The target was the antibiotic biosynthesis monooxygenase of Bradyrhizobium.

Target sequence: MIYVIATTPMKPENRDDFIKGHKACTAETLKEKGCLSYDGHVSVNNPNQYVVVERWETREDLNAHGRAPHMKVWREYSSQMKTAPTVIEIISDGKVERL

Starting nanobody, numbered sequentially along its chain: QVQLVESGGGLVQAGGSLRLSCAASGSISEILWMGWYRQAPGKQRELVAAITSSGNINYGDFVKGRFTISRGNAKNTVYLQMNSLSVEDTAVYYCAAIAIEKGGVLTMYWGQGTQVTVSS

Predicted complex (target, then binder):
Amino acid sequence: MIYVIATTPMKPENRDDFIKGHKACTAETLKEKGCLSYDGHVSVNNPNQYVVVERWETREDLNAHGRAPHMKVWREYSSQMKTAPTVIEIISDGKVERL
Amino acid sequence: QVQLVESGGGLVQAGGSLRLSCAASGSISEILWMGWYRQAPGKQRELVAAITSSGNINYGDFVKGRFTISRGNAKNTVYLQMNSLSVEDTAVYYCAAIAIEKGGVLTMYWGQGTQVTVSS
């Protein structure tokens, strides 16, 4: 199981545009092979910070997601809405416990 | 499917003006973004101007206030008013849209391109 945390600093003026486009991106991503969960969050304490929390069954499924046509469109759409590049953290060797 | 129809390109002398138009048609659930790109020979395609569904506008750095993007009343039409044109503005200009077709996926659409030629 692969966890991903993708953090994007949005331009304040593009927050609503970014969220709208990411909802459309999410709808397609949830149909992808091996997508276990995929959801975007706006930080309460940093309202221009957008965090996507993702779970993928395999690294291959995550890699295929990165090549997906809707992800290419998403990157083009969102490219002018950021103050810095998206930071992507991939967690693959972690033990997961549920309390 | 979604189609983009462009008009308004042509030949103009330096210092002159042109107005480009683009209309989107077809089975569209929502247009998220419309804009203009350009590509000169031997150069990469570059963003000229874009307007989002909420009305936010971005311009390429080279525009420097010379061009203005606007949206028609129906919101499926975009215009590019190009003023103070110079030879460096000579390129093929492409209308582009990011939209959702009815029942479809998020997709980027391109017009055929319209030539803008600025002579000295």

All structures and effects on binding described here were predicted by computation, and none was measured in a laboratory.

## Positions 33 and 58

The first nanobody mutant combined Trp33→Gln in CDR1 with Asn58→Phe in CDR2, and its predicted binding surpassed that of the starting design. Gln33 lay against the target's Tyr77, as the tryptophan had. Where Asn58 had met only the target's Gln80, the phenyl ring also reached Asn14 and Met81. This broader packing was a plausible source of the gain, although neither mutation was tried alone. Both were carried forward.

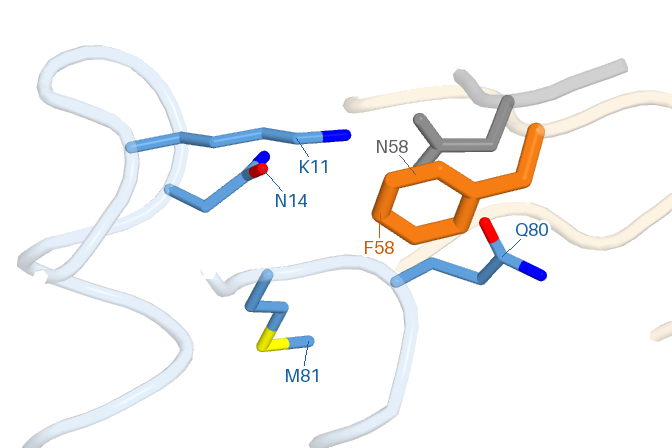
Asn58→Phe with the old side chain in gray, the new one in orange, and target residues Lys11, Asn14, Gln80 and Met81 in blue. Each close-up shows one of several predicted models, with close polar atoms joined by dashes; the text counts only contacts that most of the models share.

## Positions 58 and 98

When Phe58→Leu and the CDR3 mutation Ile98→Asn were modeled together, the complex was greatly destabilized relative to the best design so far. Leu58 retained the target's Gln80 but lost Asn14 and Met81. Ile98 had spanned Val73, Glu76 and Tyr77 on a target helix, whereas the polar asparagine met only Tyr77. The binder's Ile100 and Met108 also parted from the target's Ala24 and Val73, respectively, though its Val105 settled against Glu28. Thinner nonpolar packing probably explained the loss, and the pair was discarded.

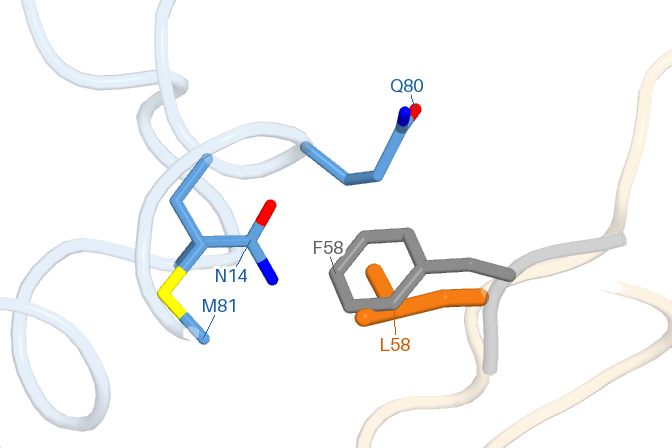
Phe58→Leu beside the target's Asn14, Gln80 and Met81.

## Positions 31 and 105

With Ile31→Leu in CDR1 and Val105→Ile in CDR3, the computed interaction kept roughly the strength of the best design so far. Residue 31 had no lasting contact with the target in either form. The larger Ile105 rested more fully on the target's Glu28, and the binder's Leu106 reached the target's Cys25, but Ile98 drew away from the target's Glu76. These small shifts may have offset one another. Neither mutation was kept.

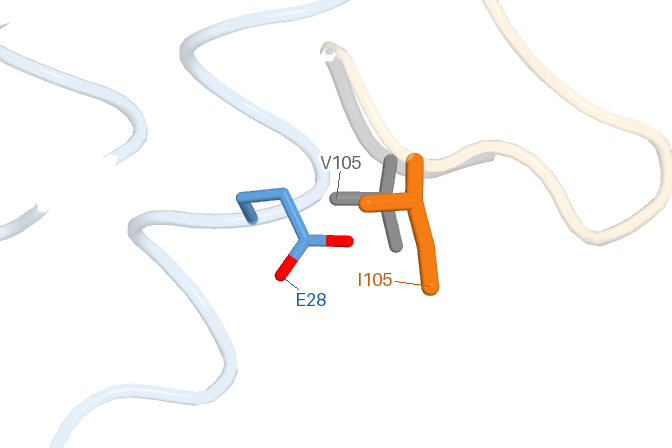
Val105→Ile next to the target's Glu28.

## Position 106

Leu106→Phe, made alone in CDR3, was predicted to be beneficial. Leucine had touched the target's Val73 and Trp74. Phenylalanine held on to these and extended to Ala24, Cys25, Glu28 and His70, while its backbone formed a hydrogen bond to Glu28. The broad, flat ring appeared to fill a space between helices that leucine had only partly occupied. This mutant became the best design so far.

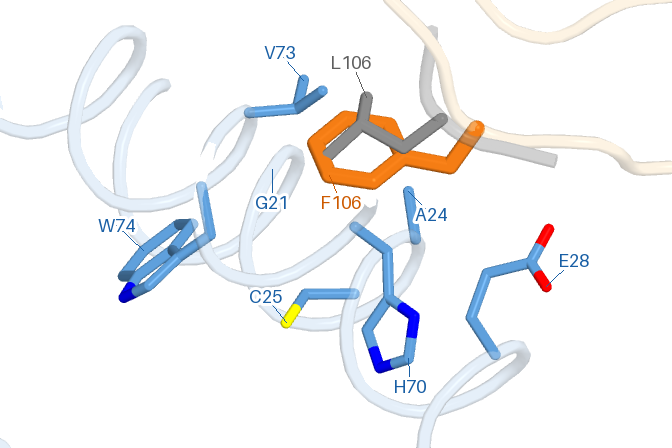
Leu106→Phe among the target's Gly21, Ala24, Cys25, Glu28, His70, Val73 and Trp74.

## Positions 54 and 106

Given Ser54→Arg in CDR2 and Phe106→Gly, the nanobody was expected to bind worse than the best design so far. Arg54 lay against the target's Asp17, replacing serine's hydrogen bond with a salt bridge. Gly106, lacking a side chain, merely grazed the target's Lys23, Ala24 and Ala27, and the binder adopted a different pose. Removing the ring probably cost more than the new charge pair could repay. The mutant was set aside.

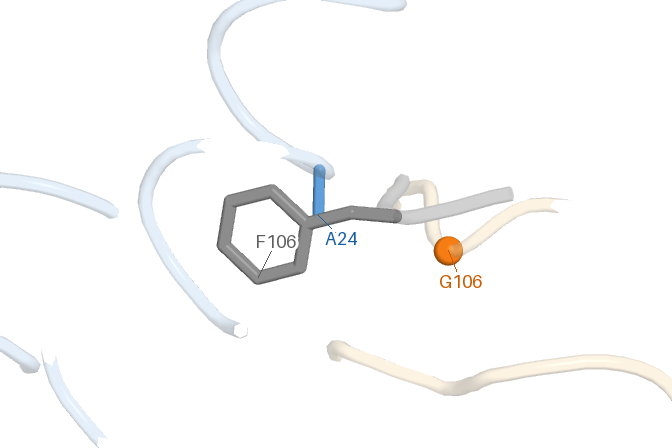
Phe106→Gly near the target's Ala24, with the old binder superimposed on the new pose.

## Positions 33 and 98

Predicted binding by the mutant carrying Gln33→Trp and Ile98→Glu fell far behind that of the best design so far. Gln33 had rested on the target's Tyr77 and hydrogen-bonded to its backbone. The binder now sat differently, with Trp33 on the target's Pro85 and Glu98 just brushing Thr86 and Ile88. Since tryptophan had suited the original site in the starting design, glutamate was the likelier cause: the old pose would have placed its charge beside the target's nonpolar Val73 and acidic Glu76. Both mutations were dropped.

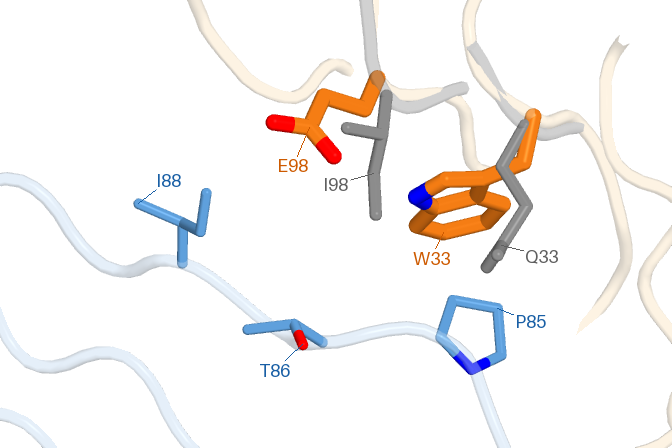
Ile98→Glu and Gln33→Trp with the target's Pro85, Thr86 and Ile88, the old binder overlaid on the new pose.

## Positions 56 and 98

Modeling Asn56→Arg in CDR2 with Ile98→Tyr gave a less stable complex than the best design so far. Asn56 had hydrogen-bonded to the target's Asp17 and the backbone of Glu13, whereas arginine only leaned on Glu13. Tyr98 kept isoleucine's partners, but the binder's framework Tyr37 lost its hydrogen bond and packing with the target's Glu76, and Phe106 exchanged the target's Cys25 for Tyr77. The bulky tyrosine may have crowded its neighbors. A new hydrogen bond from the binder's Ser54 backbone to Asp17 evidently did not compensate, and the pair was not retained.

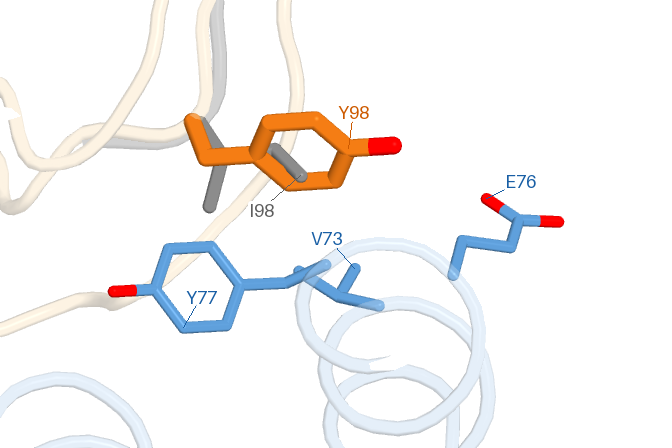
Ile98→Tyr against the target's Val73, Glu76 and Tyr77.

## Positions 56 and 106

With Asn56→Asp and Phe106→Asn, the predicted interaction was far weaker than that of the best design so far. The binder could not be placed reliably, so only the old contacts offered clues. Aspartate would have brought a negative charge close to the target's Asp17, and asparagine would have put a small polar group in the largely nonpolar site of the ring. Either could have been damaging, and neither was kept.

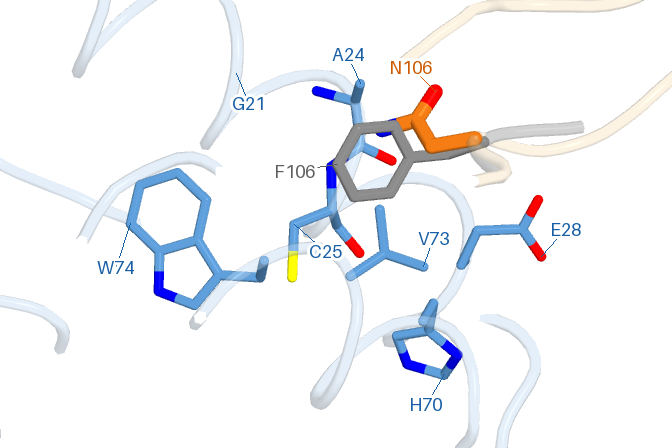
Phe106→Asn with the mutant laid onto the earlier pose, near target residues including Ala24, Cys25, Val73 and Trp74.

## Position 54

Ser54→Gly was judged by the prediction to be essentially inconsequential. Serine had hydrogen-bonded to the target's Asp17, and glycine did so through its backbone. The hydroxyl group therefore seemed dispensable when the main chain could serve the same carboxylate. The best design so far kept its serine.

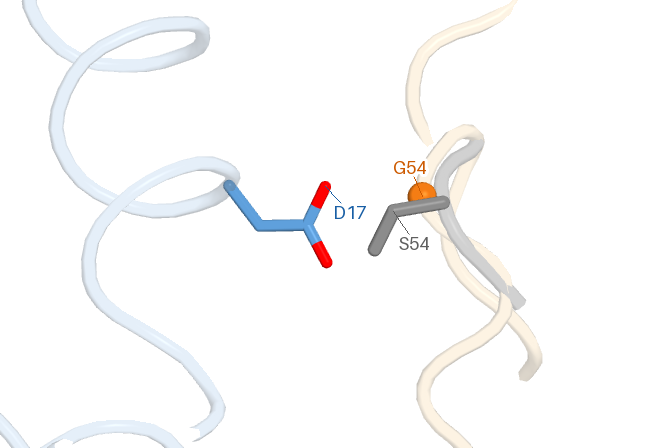
Ser54→Gly beside the target's Asp17.

## Positions 56 and 105

A nanobody given Asn56→Gly and Val105→Ile was expected to bind much like the best design so far. Glycine gave up the hydrogen bonds to the target's Glu13 backbone and Asp17, while residue 105 remained in only glancing contact with the target's Glu28. The lost bonds may have been worth little because water could replace them, or because the binder's Thr52 and Ser54 already engaged Asp17. The mutations were not adopted.

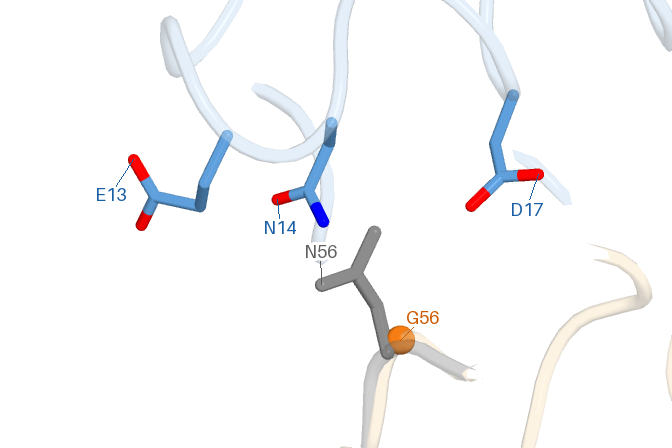
Asn56→Gly near the target's Glu13, Asn14 and Asp17.

## Positions 54 and 107

Computed binding by the mutant with Ser54→Leu and, in CDR3, Thr107→Ala resembled that of the best design so far. Leucine traded the hydrogen bond to the target's Asp17 for packing against Asp16 and Asp17, and residue 107 scarcely reached the target's Val73 before or after. The binder's Gln33 lost its hydrogen bond to the target's Tyr77, and Ile98 its contact with the target's Glu76. The new packing perhaps balanced these losses, and the design was left unchanged.

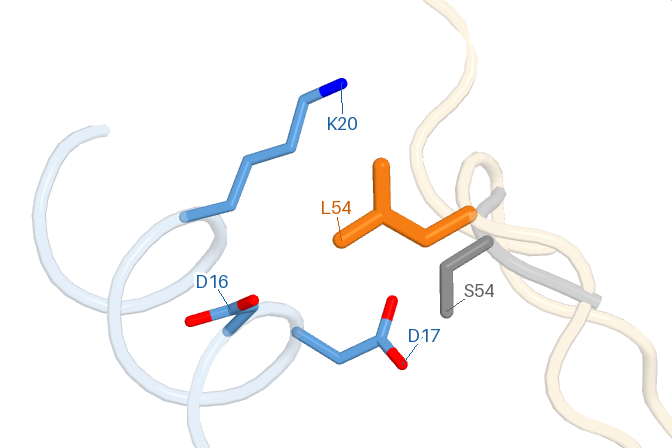
Ser54→Leu with the target's Asp16, Asp17 and Lys20.

## Position 105

When Val105→Ile was modeled alone, the stability of the complex was essentially unaffected. Isoleucine, like valine, only skimmed the target's Glu28. In agreement with the earlier mutants that contained it, an extra methylene group at this edge of the interface seemed to offer little, and valine stayed.

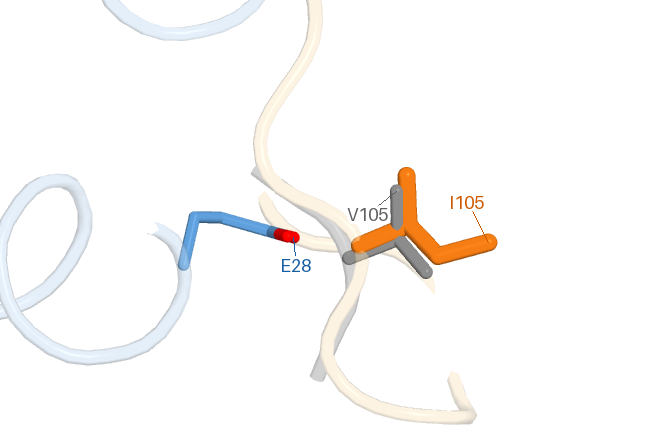
Val105→Ile alongside the target's Glu28.

## Positions 99 and 107

With Ala99→Val and Thr107→Ala, both in CDR3, the predicted interaction gained strength over the best design so far. The contacts did not explain why: residue 99 had no persistent target partner in either form, and residue 107 stayed at the fringe of the target's Val73. Thr107→Ala had brought no gain alongside Ser54→Leu, hinting that the branched valine helped to shape the loop, but Val99 was never examined alone. Both mutations were carried forward.

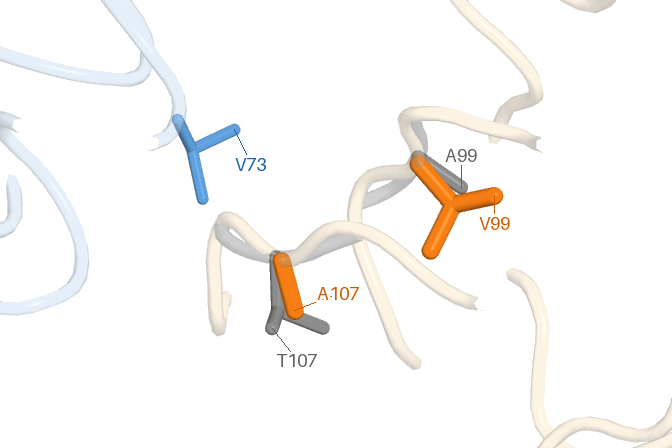
Thr107→Ala and Ala99→Val, shown with the target's Val73.

## Positions 58 and 106

Phe58→Asn and Phe106→Leu restored the starting residues, and the computed verdict against the best design so far was unfavorable. Asn58 kept only the target's Gln80. Leu106 still met the target's Cys25, Val73 and Trp74 and preserved the backbone hydrogen bond to Glu28, but no longer packed against Ala24, Glu28 or His70. Elsewhere, the binder's Glu30 settled on the target's Lys20, and Gln33 lost its hydrogen bond to the target's Tyr77. The result suggested that the breadth of the aromatic contacts mattered, and both phenylalanines stayed.

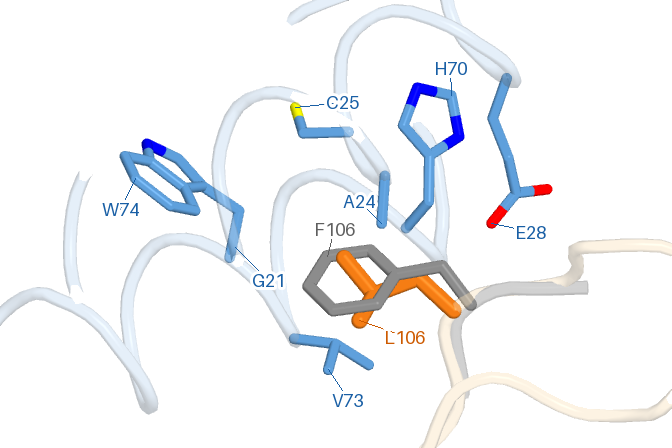
Phe106→Leu among target residues including Ala24, Cys25, Glu28, His70, Val73 and Trp74.

## Positions 56 and 106 again

Given Asn56→Gly and Phe106→Tyr, the nanobody was expected to bind far worse than the best design so far. No trustworthy arrangement of the complex emerged. Because Gly56 had been tolerated earlier, suspicion fell on tyrosine, whose hydroxyl may have found neither room nor a hydrogen-bonding partner between the target's helices. A joint effect remained possible, and the pair was discarded.

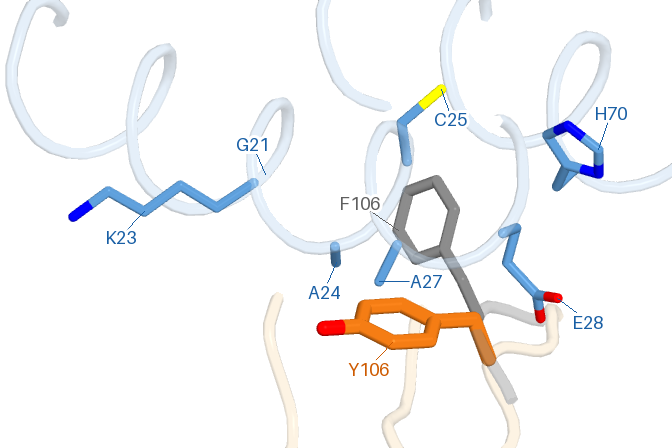
Phe106→Tyr with the mutant laid onto the earlier pose, near the target's Gly21, Lys23, Ala24, Cys25, Ala27, Glu28 and His70.

## Positions 32 and 106

When Leu32→Thr in CDR1 was modeled with Phe106→Met, the complex was destabilized relative to the best design so far. Leu32 had lain against the target's Lys20 and Tyr77, which the shorter threonine hardly reached. Met106 met the target's Gly21, Ala24, Val73 and Tyr77 but abandoned Cys25, Glu28, His70 and Trp74. The binder's Ser53 and Ile98 also lost their respective links to the target's Lys20 and Val73. A looser fit at either mutated position could have been responsible, and neither mutation was kept.

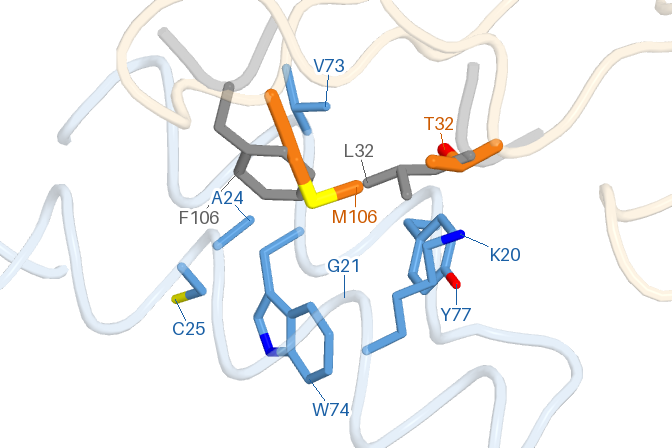
Phe106→Met and Leu32→Thr with the target's Lys20, Gly21, Ala24, Cys25, Val73, Trp74 and Tyr77.

## Positions 31 and 100

With Ile31→Leu and the CDR3 mutation Ile100→Val, the modeled interaction was about as strong as that of the best design so far. Residue 31 again had no stable target contact. Shortening residue 100 nearly removed its contact with the target's Ala24, which suggested that this contact contributed little. The mutations were not carried forward.

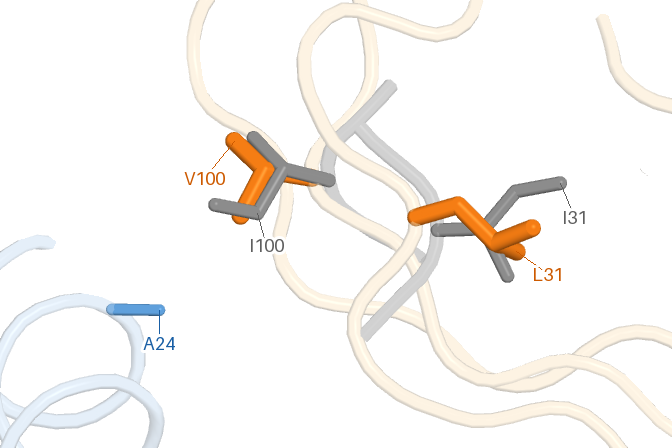
Ile100→Val and Ile31→Leu, shown with the target's Ala24.

## The resulting design

The best design overall arose from the Ala99→Val and Thr107→Ala mutant, which also carried Trp33→Gln, Asn58→Phe and Leu106→Phe. It was predicted to bind far better than the starting nanobody, and its interface was modeled with confidence.

Final sequence: QVQLVESGGGLVQAGGSLRLSCAASGSISEILQMGWYRQAPGKQRELVAAITSSGNIFYGDFVKGRFTISRGNAKNTVYLQMNSLSVEDTAVYYCAAIVIEKGGVFAMYWGQGTQVTVSS

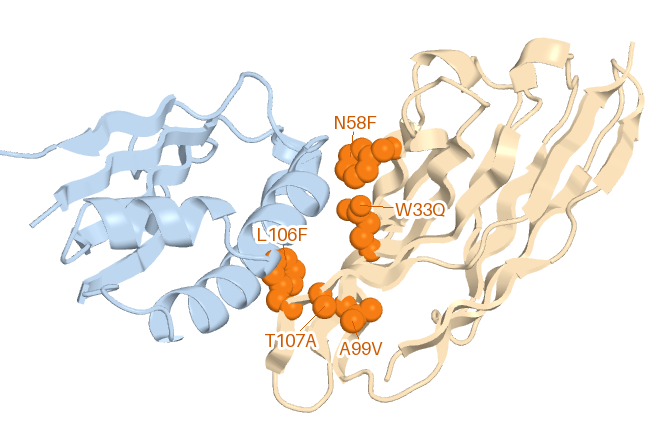
The whole final complex, with the target in pale blue, the binder in pale orange and the side chains that differ from the start as orange spheres.

## What the target favored

The predictions most clearly favored phenylalanine at binder position 106, bridging the target's helical surfaces around Ala24 and Val73. With less direct evidence, they favored phenylalanine at 58 against the target's Asn14, Gln80 and Met81, isoleucine at 98 across Val73, Glu76 and Tyr77, and leucine at 32 against Lys20 and Tyr77. The binder's Val99 and Ala107 were favored as a pair, despite little direct contact.

Polar groups complemented this packing in the final model. The binder's Thr52, Ser54 and Asn56 engaged the target's Asp17, its Glu30 and Ser53 the target's Lys20, its Tyr37 the target's Glu76, and its Gln33 the backbone of the target's Tyr77. Binder positions 31, 100 and 105 accepted conservative exchanges, and 54 and 56 accepted glycine, without predicted gain.

The predictions disfavored mutants with a smaller, more flexible or hydroxyl-bearing residue at 106, a polar, acidic or bulky one at 98, a smaller one at 32 or 58, or a charge at 56. Those losses all came from paired mutations, so the individual costs remained uncertain, but together they pointed to a target best served by closely fitted nonpolar side chains at 58, 98 and 106.